# Substitutions in a minibinder against a YceI-like protein

The target is a YceI-like domain-containing protein from Sunxiuqinia.

Target sequence: MKAPWIIIGVLLMLSCQAAGSGSSGEKDPFSKYMFDQVHIQGKTNVNSFHLEYREDEFCRVPGDLNAKNTNLEIDIPAAQVEADSQVMLKDFLELINAAEYPNISIEIARNEISFQHAEEETKLIELSLNGIKKQFECTTYTQACFGDQWCLNGQLKIRLTDFDIEPPHKFLGLVKVKDEIFINFRILFS

Starting 64-residue minibinder: MEIPLKKEKDRKEWEKLKKEDPEIAEKMASYLERKGLDFDNFTDEQKKEDGAKFVQALYYGEDM

In silico complex, binder last:
């Protein structure tokens, strides 16, 4: 009269194996990101200028879309951008009021990102500059890069006047900075 | 070193440039003197050409 209890205990152990089947297809295959290229380009009446920055370490991709921060972000210390000369860097720092607002940031919501090999899409990004944060439409596309990794490329046009920056005249008006600034970035996923 | 400037706006900008960037101001004045150029008589074409030379000299270390 003790056999019924032993049989019931054995049957319960078999149902646990089905719970271990992976949901790895539901996990983001990329857990980390890096803005490995950021290019800032502007024009004057006489030339073009180019500044660049890159992260050299990965950041964690946000895992929870309902969490308080779901953005991929780069925070650029303006004094650390690469410029063609120290005079150009000095002029850039003055232009963007880096003494008061030393950082430029680019943010894109994780839910804006698609890993399909791409036609161009329009996405929203947030840009912080001169203590002002604004949204811009950004042209984006994704591609395979570095063999088996994915890259998101983005490009946008901003105006200095969007950030309460009046385009300066330099050298007694010989050089006039244009209002339009072009920003190109690449996000590498790992 | 000074630059003869007829417009009050240009004189004010020149004084500001001398105060904030005296090395640049000296280079500008020396260039105009060496070339025998009068800033008040610049055409738009001369301003653009000389503006480009100043950018190359000051940002990239090229000779003027």
């Amino acid at each position: 009269m003790k056999a019924p209890w032993i049989i019931i205990g054995v049957l319960l152990m078999l149902s646990c194996q089905a719970a271990g089947s992976g949901s790895s297809g539901e996990k983001d295959p990329f857990s980390k990101y890096m803005f490995d290229q950021v290019h800032i380009q502007g024009k004057t009446n006489v030339n073009s200028f180019h500044l660049e920055y890159r992260e050299d370490e990965f950041c964690r991709v946000p895992g929870d879309l309902n969490a308080k921060n779901t953005n991929l972000e780069i925070d650029i210390p303006a004094a650390q951008v690469e410029a063609d000369s120290q005079v150009m860097l000095k002029d850039f720092l003055e232009l963007i009021n880096a003494a008061e607002y030393p950082n430029i940031s680019i943010e894109i919501a994780r839910n804006e990102i698609s890993f399909q090999h791409a036609e161009e899409e329009t996405k929203l990004i947030e840009l912080s500059l001169n203590g002002i944060k604004k949204q811009f439409e950004c042209t984006t596309y994704t591609q395979a890069c570095f063999g088996d990794q994915w890259c998101l490329n983005g490009q946008l046009k901003i105006r200095l006047t969007d950030f309460d920056i009046e385009p300066p005249h330099k050298f007694l008006g010989l050089v006039k900075v244009k209002d339009e600034i072009f920003i190109n970035f690449r996000i590498l996923f790992s | 070193m000074e630059i003869p400037l007829k417009k009050e706006k240009d004189r004010k900008e020149w004084e500001k440039l001398k105060k904030e960037d005296p090395e640049i101001a000296e280079k500008m004045a020396s260039y105009l003197e060496r070339k025998g150029l009068d800033f008040d008589n610049f055409t738009d074409e001369q301003k653009k050409e000389d503006g480009a030379k100043f950018v190359q000299a000051l940002y990239y270390g090229e000779d003027m």

All structures and binding outcomes here are computed estimates, and none has been measured.

## Round 1

Does A to S at position 52, in the binder's helix 3, tighten or loosen the modelled complex? The starting design cannot be placed reliably on the target, so its contacts are unknown.

Neither; predicted binding is about the same, and the start is kept. The added hydroxyl appears to be tolerated.

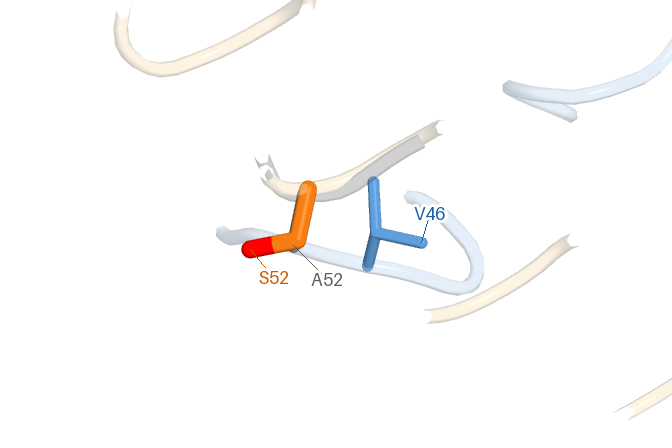
A to S at position 52 with target V46, showing the old side chain in gray, the new in orange and the target in blue. The close-ups each come from a single predicted structure, whose polar contacts are dashed; the text counts only contacts that most of the models share.

## Round 2

Is binding damaged by E to S at position 20 (helix 1), M to V at 28 (helix 2) and Y to R at 60 (helix 3)?

It is; predicted binding suffers, and the start stays. Branched valine generally suits a helix less well than methionine, but no reliable contacts explain the loss.

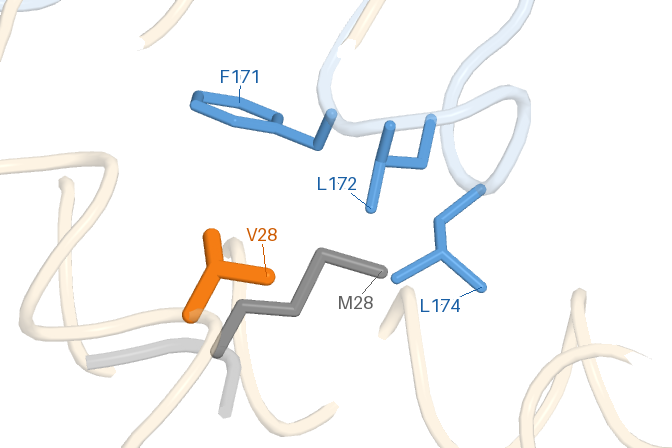
M to V at position 28, with target F171, L172 and L174.

## Round 3

Is complex formation favored or disfavored by D to V at position 10 (helix 1), with G to Y at 51 and Y to S at 59 (both helix 3)?

It is disfavored in the prediction, relative to the start. Helix 3 gains one bulky ring and loses another, and either change could matter, though the binder's placement remains uncertain.

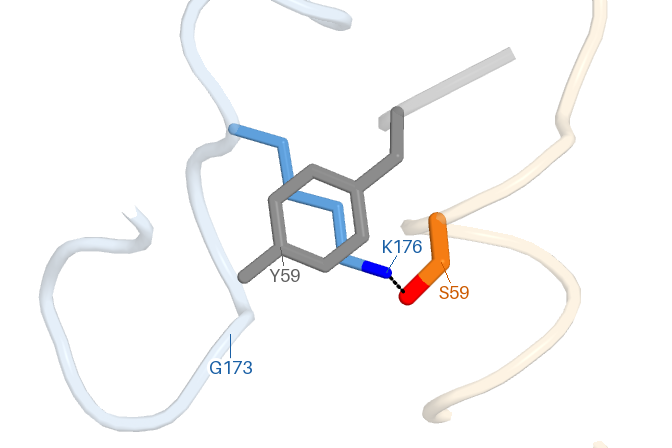
Y to S at position 59, with target G173 and K176 and the old binder overlaid on the new pose.

## Round 4

Are E to L at position 13 (helix 1), M to A at 28 and K to R at 48 (helix 3) likely to make the binder stickier?

No, it is predicted to be less sticky than the start. Alanine removes nonpolar bulk and leucine removes a charge, but there is no dependable interface to distinguish their effects.

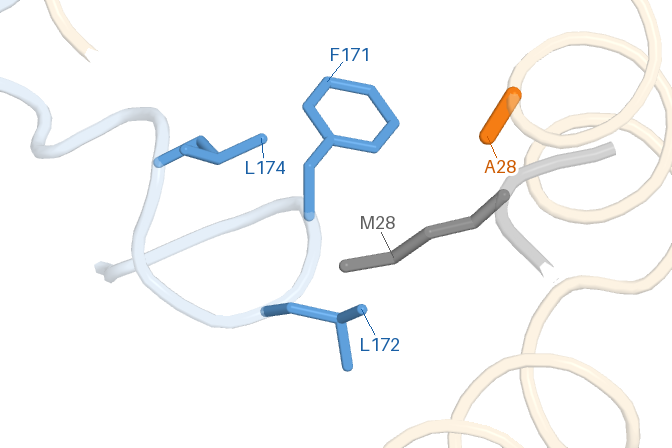
M to A at position 28, with target F171, L172 and L174.

## Round 5

Is binding enhanced by D to K at position 10, V to L at 55 (helix 3) and Y to R at 59?

No, computed binding is diminished, and the start stands. Two substitutions make the binder more positive, although its unresolved contacts cannot show whether charge is responsible.

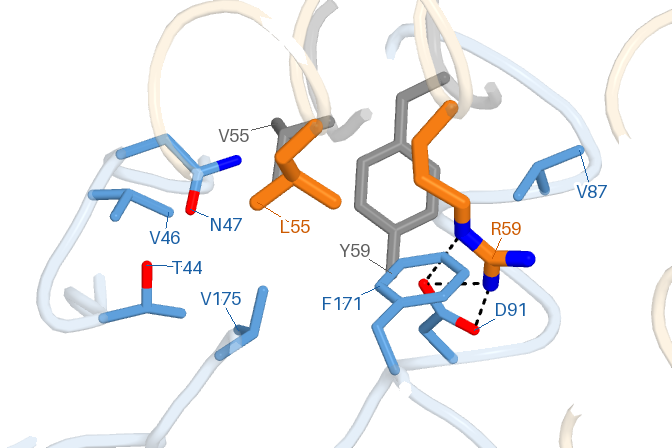
Y to R at position 59 and V to L at 55, with target residues including N47, V87, D91 and V175.

## Round 6

Is a variant with G to W at position 51, F to L at 54 and V to Q at 55, all in helix 3, worse at binding than the best design so far?

Yes, it is predicted to be worse and is dropped. Bulk, shape and polarity change together, and with the docking uncertain, no single substitution can be blamed.

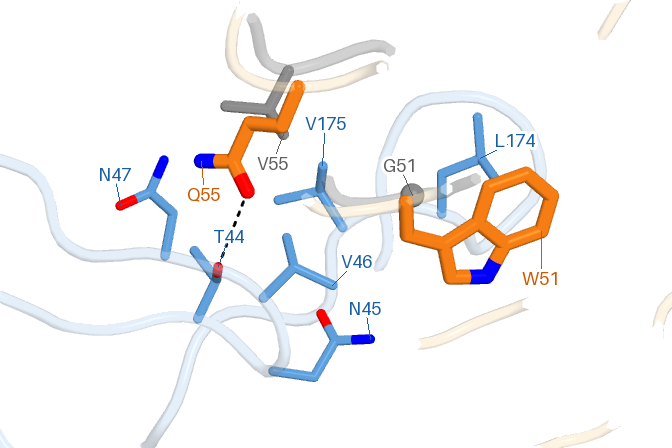
V to Q at position 55 and G to W at 51, with target residues including V46, N47, L174 and V175.

## Round 7

Does F to I at position 42, in a binder loop, tighten or loosen the complex?

Neither; the modelled complex is about as tight, and the start is retained. The aromatic ring seems dispensable here, at least when another hydrophobic side chain replaces it.

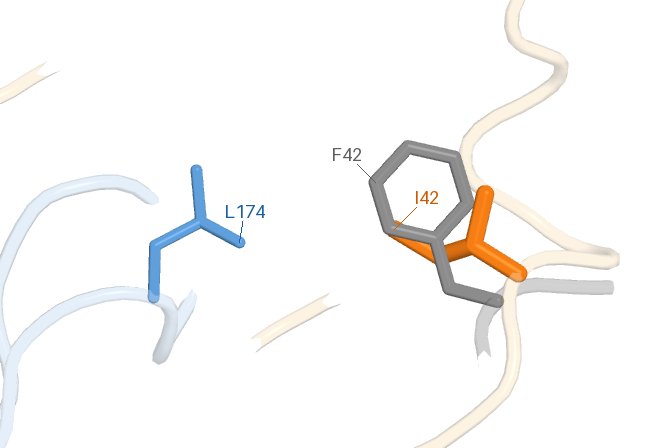
F to I at position 42, with target L174.

## Round 8

Does A to T at position 52 damage binding?

It doesn't; predicted binding is roughly stable, though the substitution is not carried forward. Together with round 1, this suggests that the position accepts several small side chains.

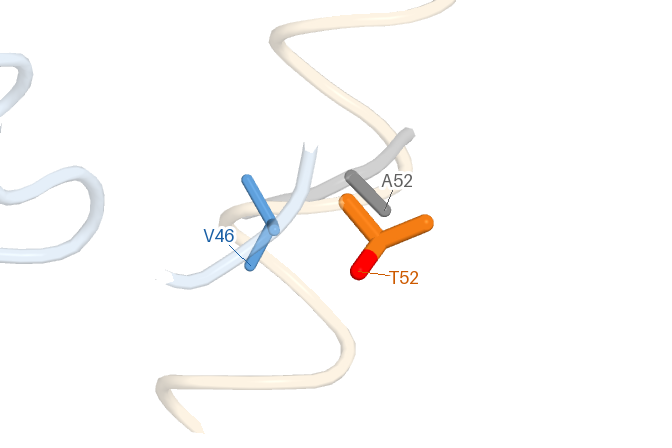
A to T at position 52, with target V46.

## Round 9

Is complex formation favored or disfavored by D to Q at position 21 (a loop), F to D at 54 and Y to F at 59?

It is computed to be disfavored, so the start remains. A carboxylate replacing a nonpolar ring would be costly if buried, but the structure is too uncertain to confirm this.

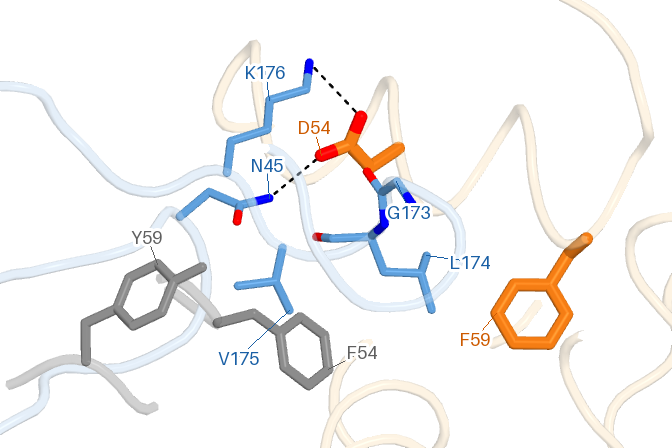
Y to F at position 59 and F to D at 54, with target N45 and G173 through K176 and the old binder overlaid on the new pose.

## Round 10

Are E to R at position 13, F to L at 39 (a loop) and Y to I at 59 likely to make the binder stickier?

No, it is expected to be less sticky than the start. A charge reverses and two rings disappear, with no trustworthy contacts to indicate which change matters.

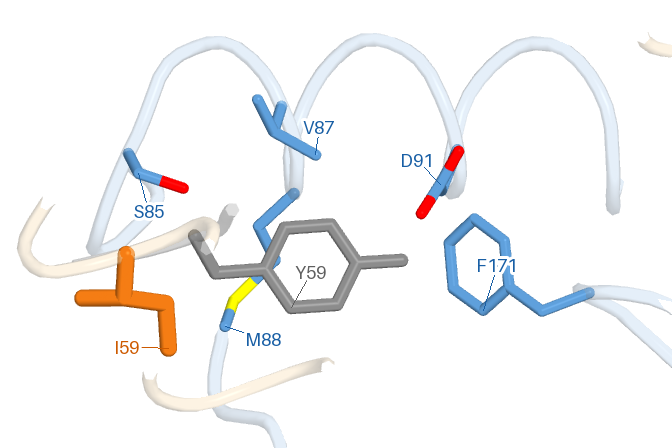
Y to I at position 59, with target S85, V87, M88, D91 and F171.

## Round 11

Is binding enhanced by M to S at position 28, L to Y at 58 (helix 3) and Y to R at 59?

No, modelled binding is diminished, and the start is kept. Every variant replacing the binder's Y59 has lost ground so far, hinting that tyrosine is useful, though it has never changed alone.

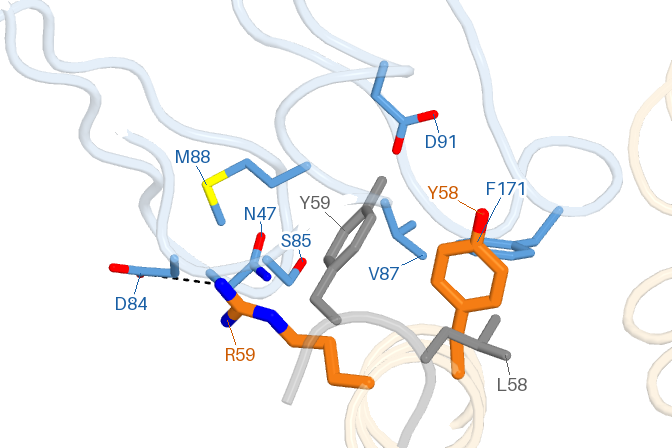
Y to R at position 59 and L to Y at 58, with target residues including V87, M88, D91 and F171.

## Round 12

Is a variant with F to L at position 42, A to S at 52 and F to L at 54 worse at binding than the start?

No, it is predicted to bind better and becomes the best design so far. The binder now docks in a credible position. Its L54 rests against target F171, S52 grazes target V46, and L42 makes no consistent contact.

Leucine may fit beside the target's ring better than phenylalanine does. However, L54 also appears in the losing variant of round 6, so the credit belongs to the combination.

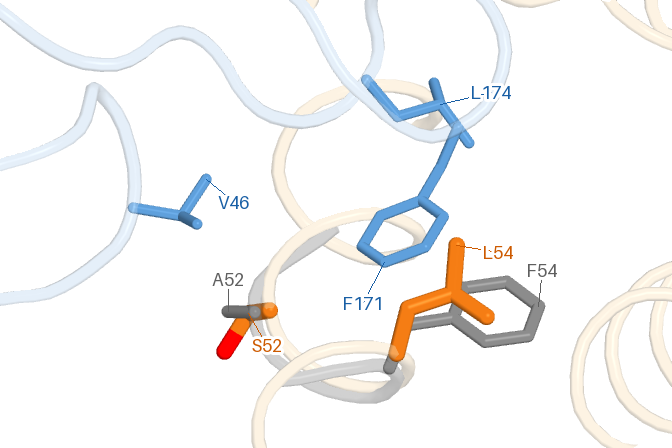
F to L at position 54 and A to S at 52, with target V46, F171 and L174.

## Round 13

Do D to E at position 10, L to A at 17 (helix 1) and K to Y at 47 (helix 3) tighten or loosen the complex? Beforehand, D10 brushes target L172, L17 lies against target F171, and K47 against target L174.

They greatly loosen the modelled complex and are discarded. The binder no longer has a reliable placement. Alanine may be too short to reach F171, and a rigid tyrosine may poorly replace lysine's flexible chain, but these effects are not separated.

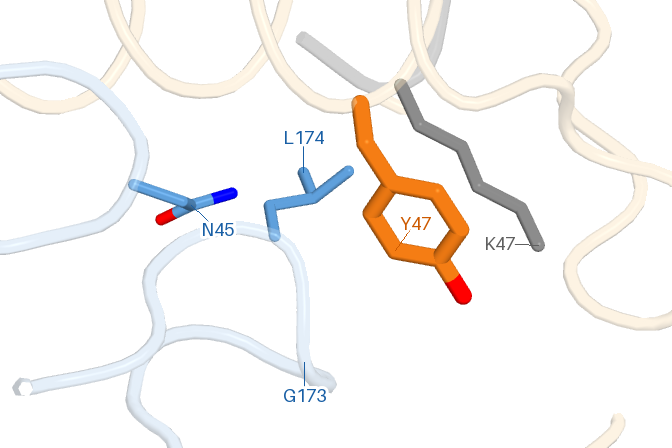
K to Y at position 47, with target N45, G173 and L174.

## Round 14

Does M to W at position 28 damage binding? The methionine, in helix 2, sits against target L172.

It doesn't; predicted binding improves greatly, making this the best design so far. W28 reaches target F171, L172 and L174. The binder's D10 and E13 also settle against L172, while its W14 loses close packing there.

This substitution is made alone, so the gain is its own. The broad indole ring probably covers the target's hydrophobic loop more fully than slender methionine can.

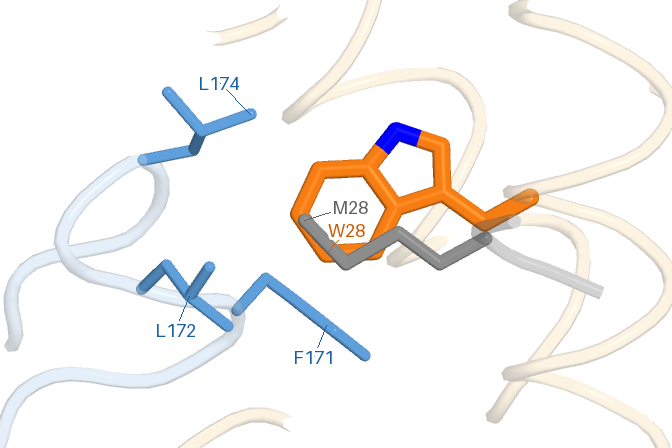
M to W at position 28, with target F171, L172 and L174.

## Round 15

Is complex formation favored or disfavored by K to V at position 47, V to M at 55 and Y to K at 59? K47 meets target L174, and V55 meets target N47 and V175. Y59 lies against target V87, M88 and D91, with a hydrogen bond to D91 and a backbone hydrogen bond to target S85.

It is strongly disfavored in the prediction, and the round 14 design stays. The docking becomes uncertain. Lysine could in principle pair with D91, but it lacks tyrosine's flat packing surface. The other two substitutions may contribute as well.

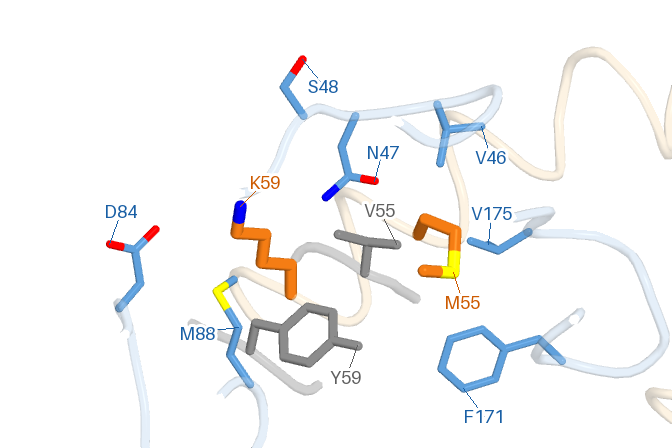
Y to K at position 59 and V to M at 55, overlaid on the earlier design's pose, with target residues including N47, D84, M88 and V175.

## Round 16

Are W to F at position 14 (helix 1), W to M at 28 and D to N at 40 (a loop) likely to make the binder stickier? W14 only skims target L172, W28 covers target F171, L172 and L174, and D40 has no lasting contact.

No, it is predicted to be far less sticky, and the variant is set aside. F14 packs against L172, N40 still lacks a steady partner, and M28 reaches F171 and L172 but misses L174. The binder's D10, L17 and L58 lose their packing against target L172, F171 and V87, respectively. Given round 14, losing W28 is the likeliest cause.

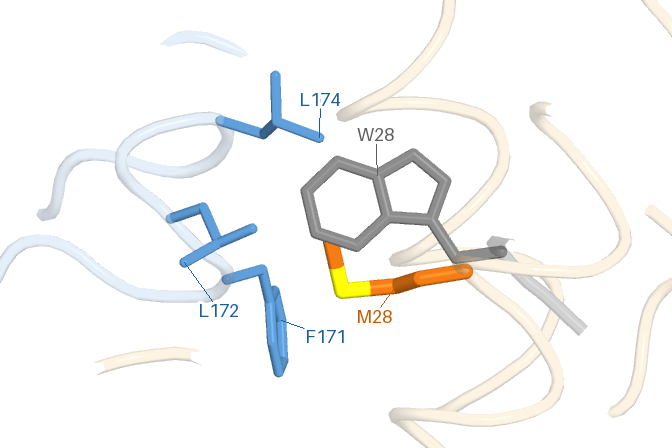
W to M at position 28, with target F171, L172 and L174.

## Round 17

Is binding enhanced by E to L at position 13, K to L at 47 and L to F at 54? The existing residues contact target L172, L174 and F171, respectively.

No, computed binding is sharply diminished, and none is kept. New contacts cannot be assigned. Phenylalanine may crowd F171, and the two charged residues may suit partly exposed sites better than leucine, but the causes remain entangled.

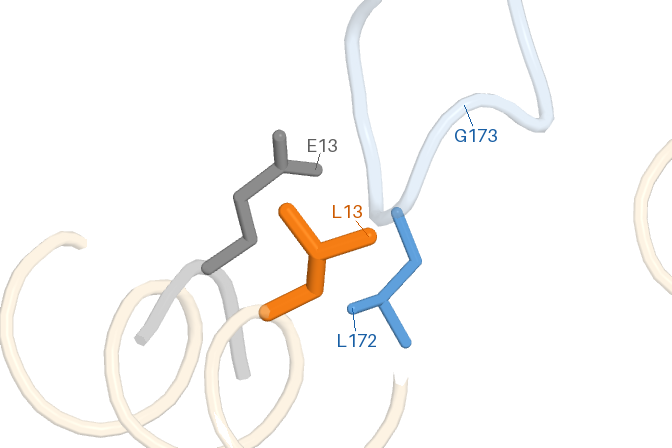
E to L at position 13, with target L172 and G173.

## What this target wants from a binder

The best design overall is that of round 14, predicted to bind far better than the start through a confidently modelled interface. It carries M to W at position 28, F to L at 42, A to S at 52 and F to L at 54.

Final sequence: MEIPLKKEKDRKEWEKLKKEDPEIAEKWASYLERKGLDFDNLTDEQKKEDGSKLVQALYYGEDM

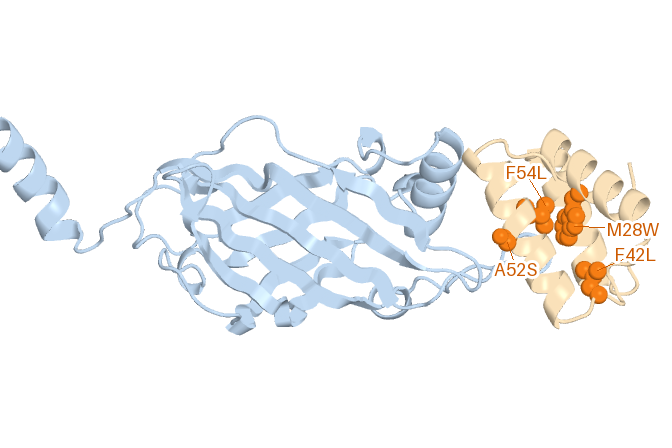
The final complex, with the target in pale blue, the binder in pale orange and side chains that differ from the start as orange spheres.

The predictions favor a binder that wraps the target's hydrophobic loop at F171, L172 and L174. Tryptophan at binder position 28 has the clearest support. Around it, aliphatic L17, I24, L54 and L58 meet target F171, while L5 and F39 meet target L172, with F39 also reaching L174. Charged residues pack too, probably through their carbon segments: D10 and E13 against target L172, and K47 against target L174.

Helix 3 extends the modelled interface. Compact V55 meets target N47 and V175, and L58 reaches target V87. Y59 and Y60 combine packing with hydrogen bonds to target D91 and D84, respectively, which suggests that tyrosine suits both sites. Positions 42 and 52 appear tolerant of conservative substitutions.

The predictions argue against shrinking position 28 and, less certainly because these substitutions come in groups, against shortening L17 or replacing K47, V55, Y59 or Y60. They favor well-fitted nonpolar side chains over simply making the binder more hydrophobic.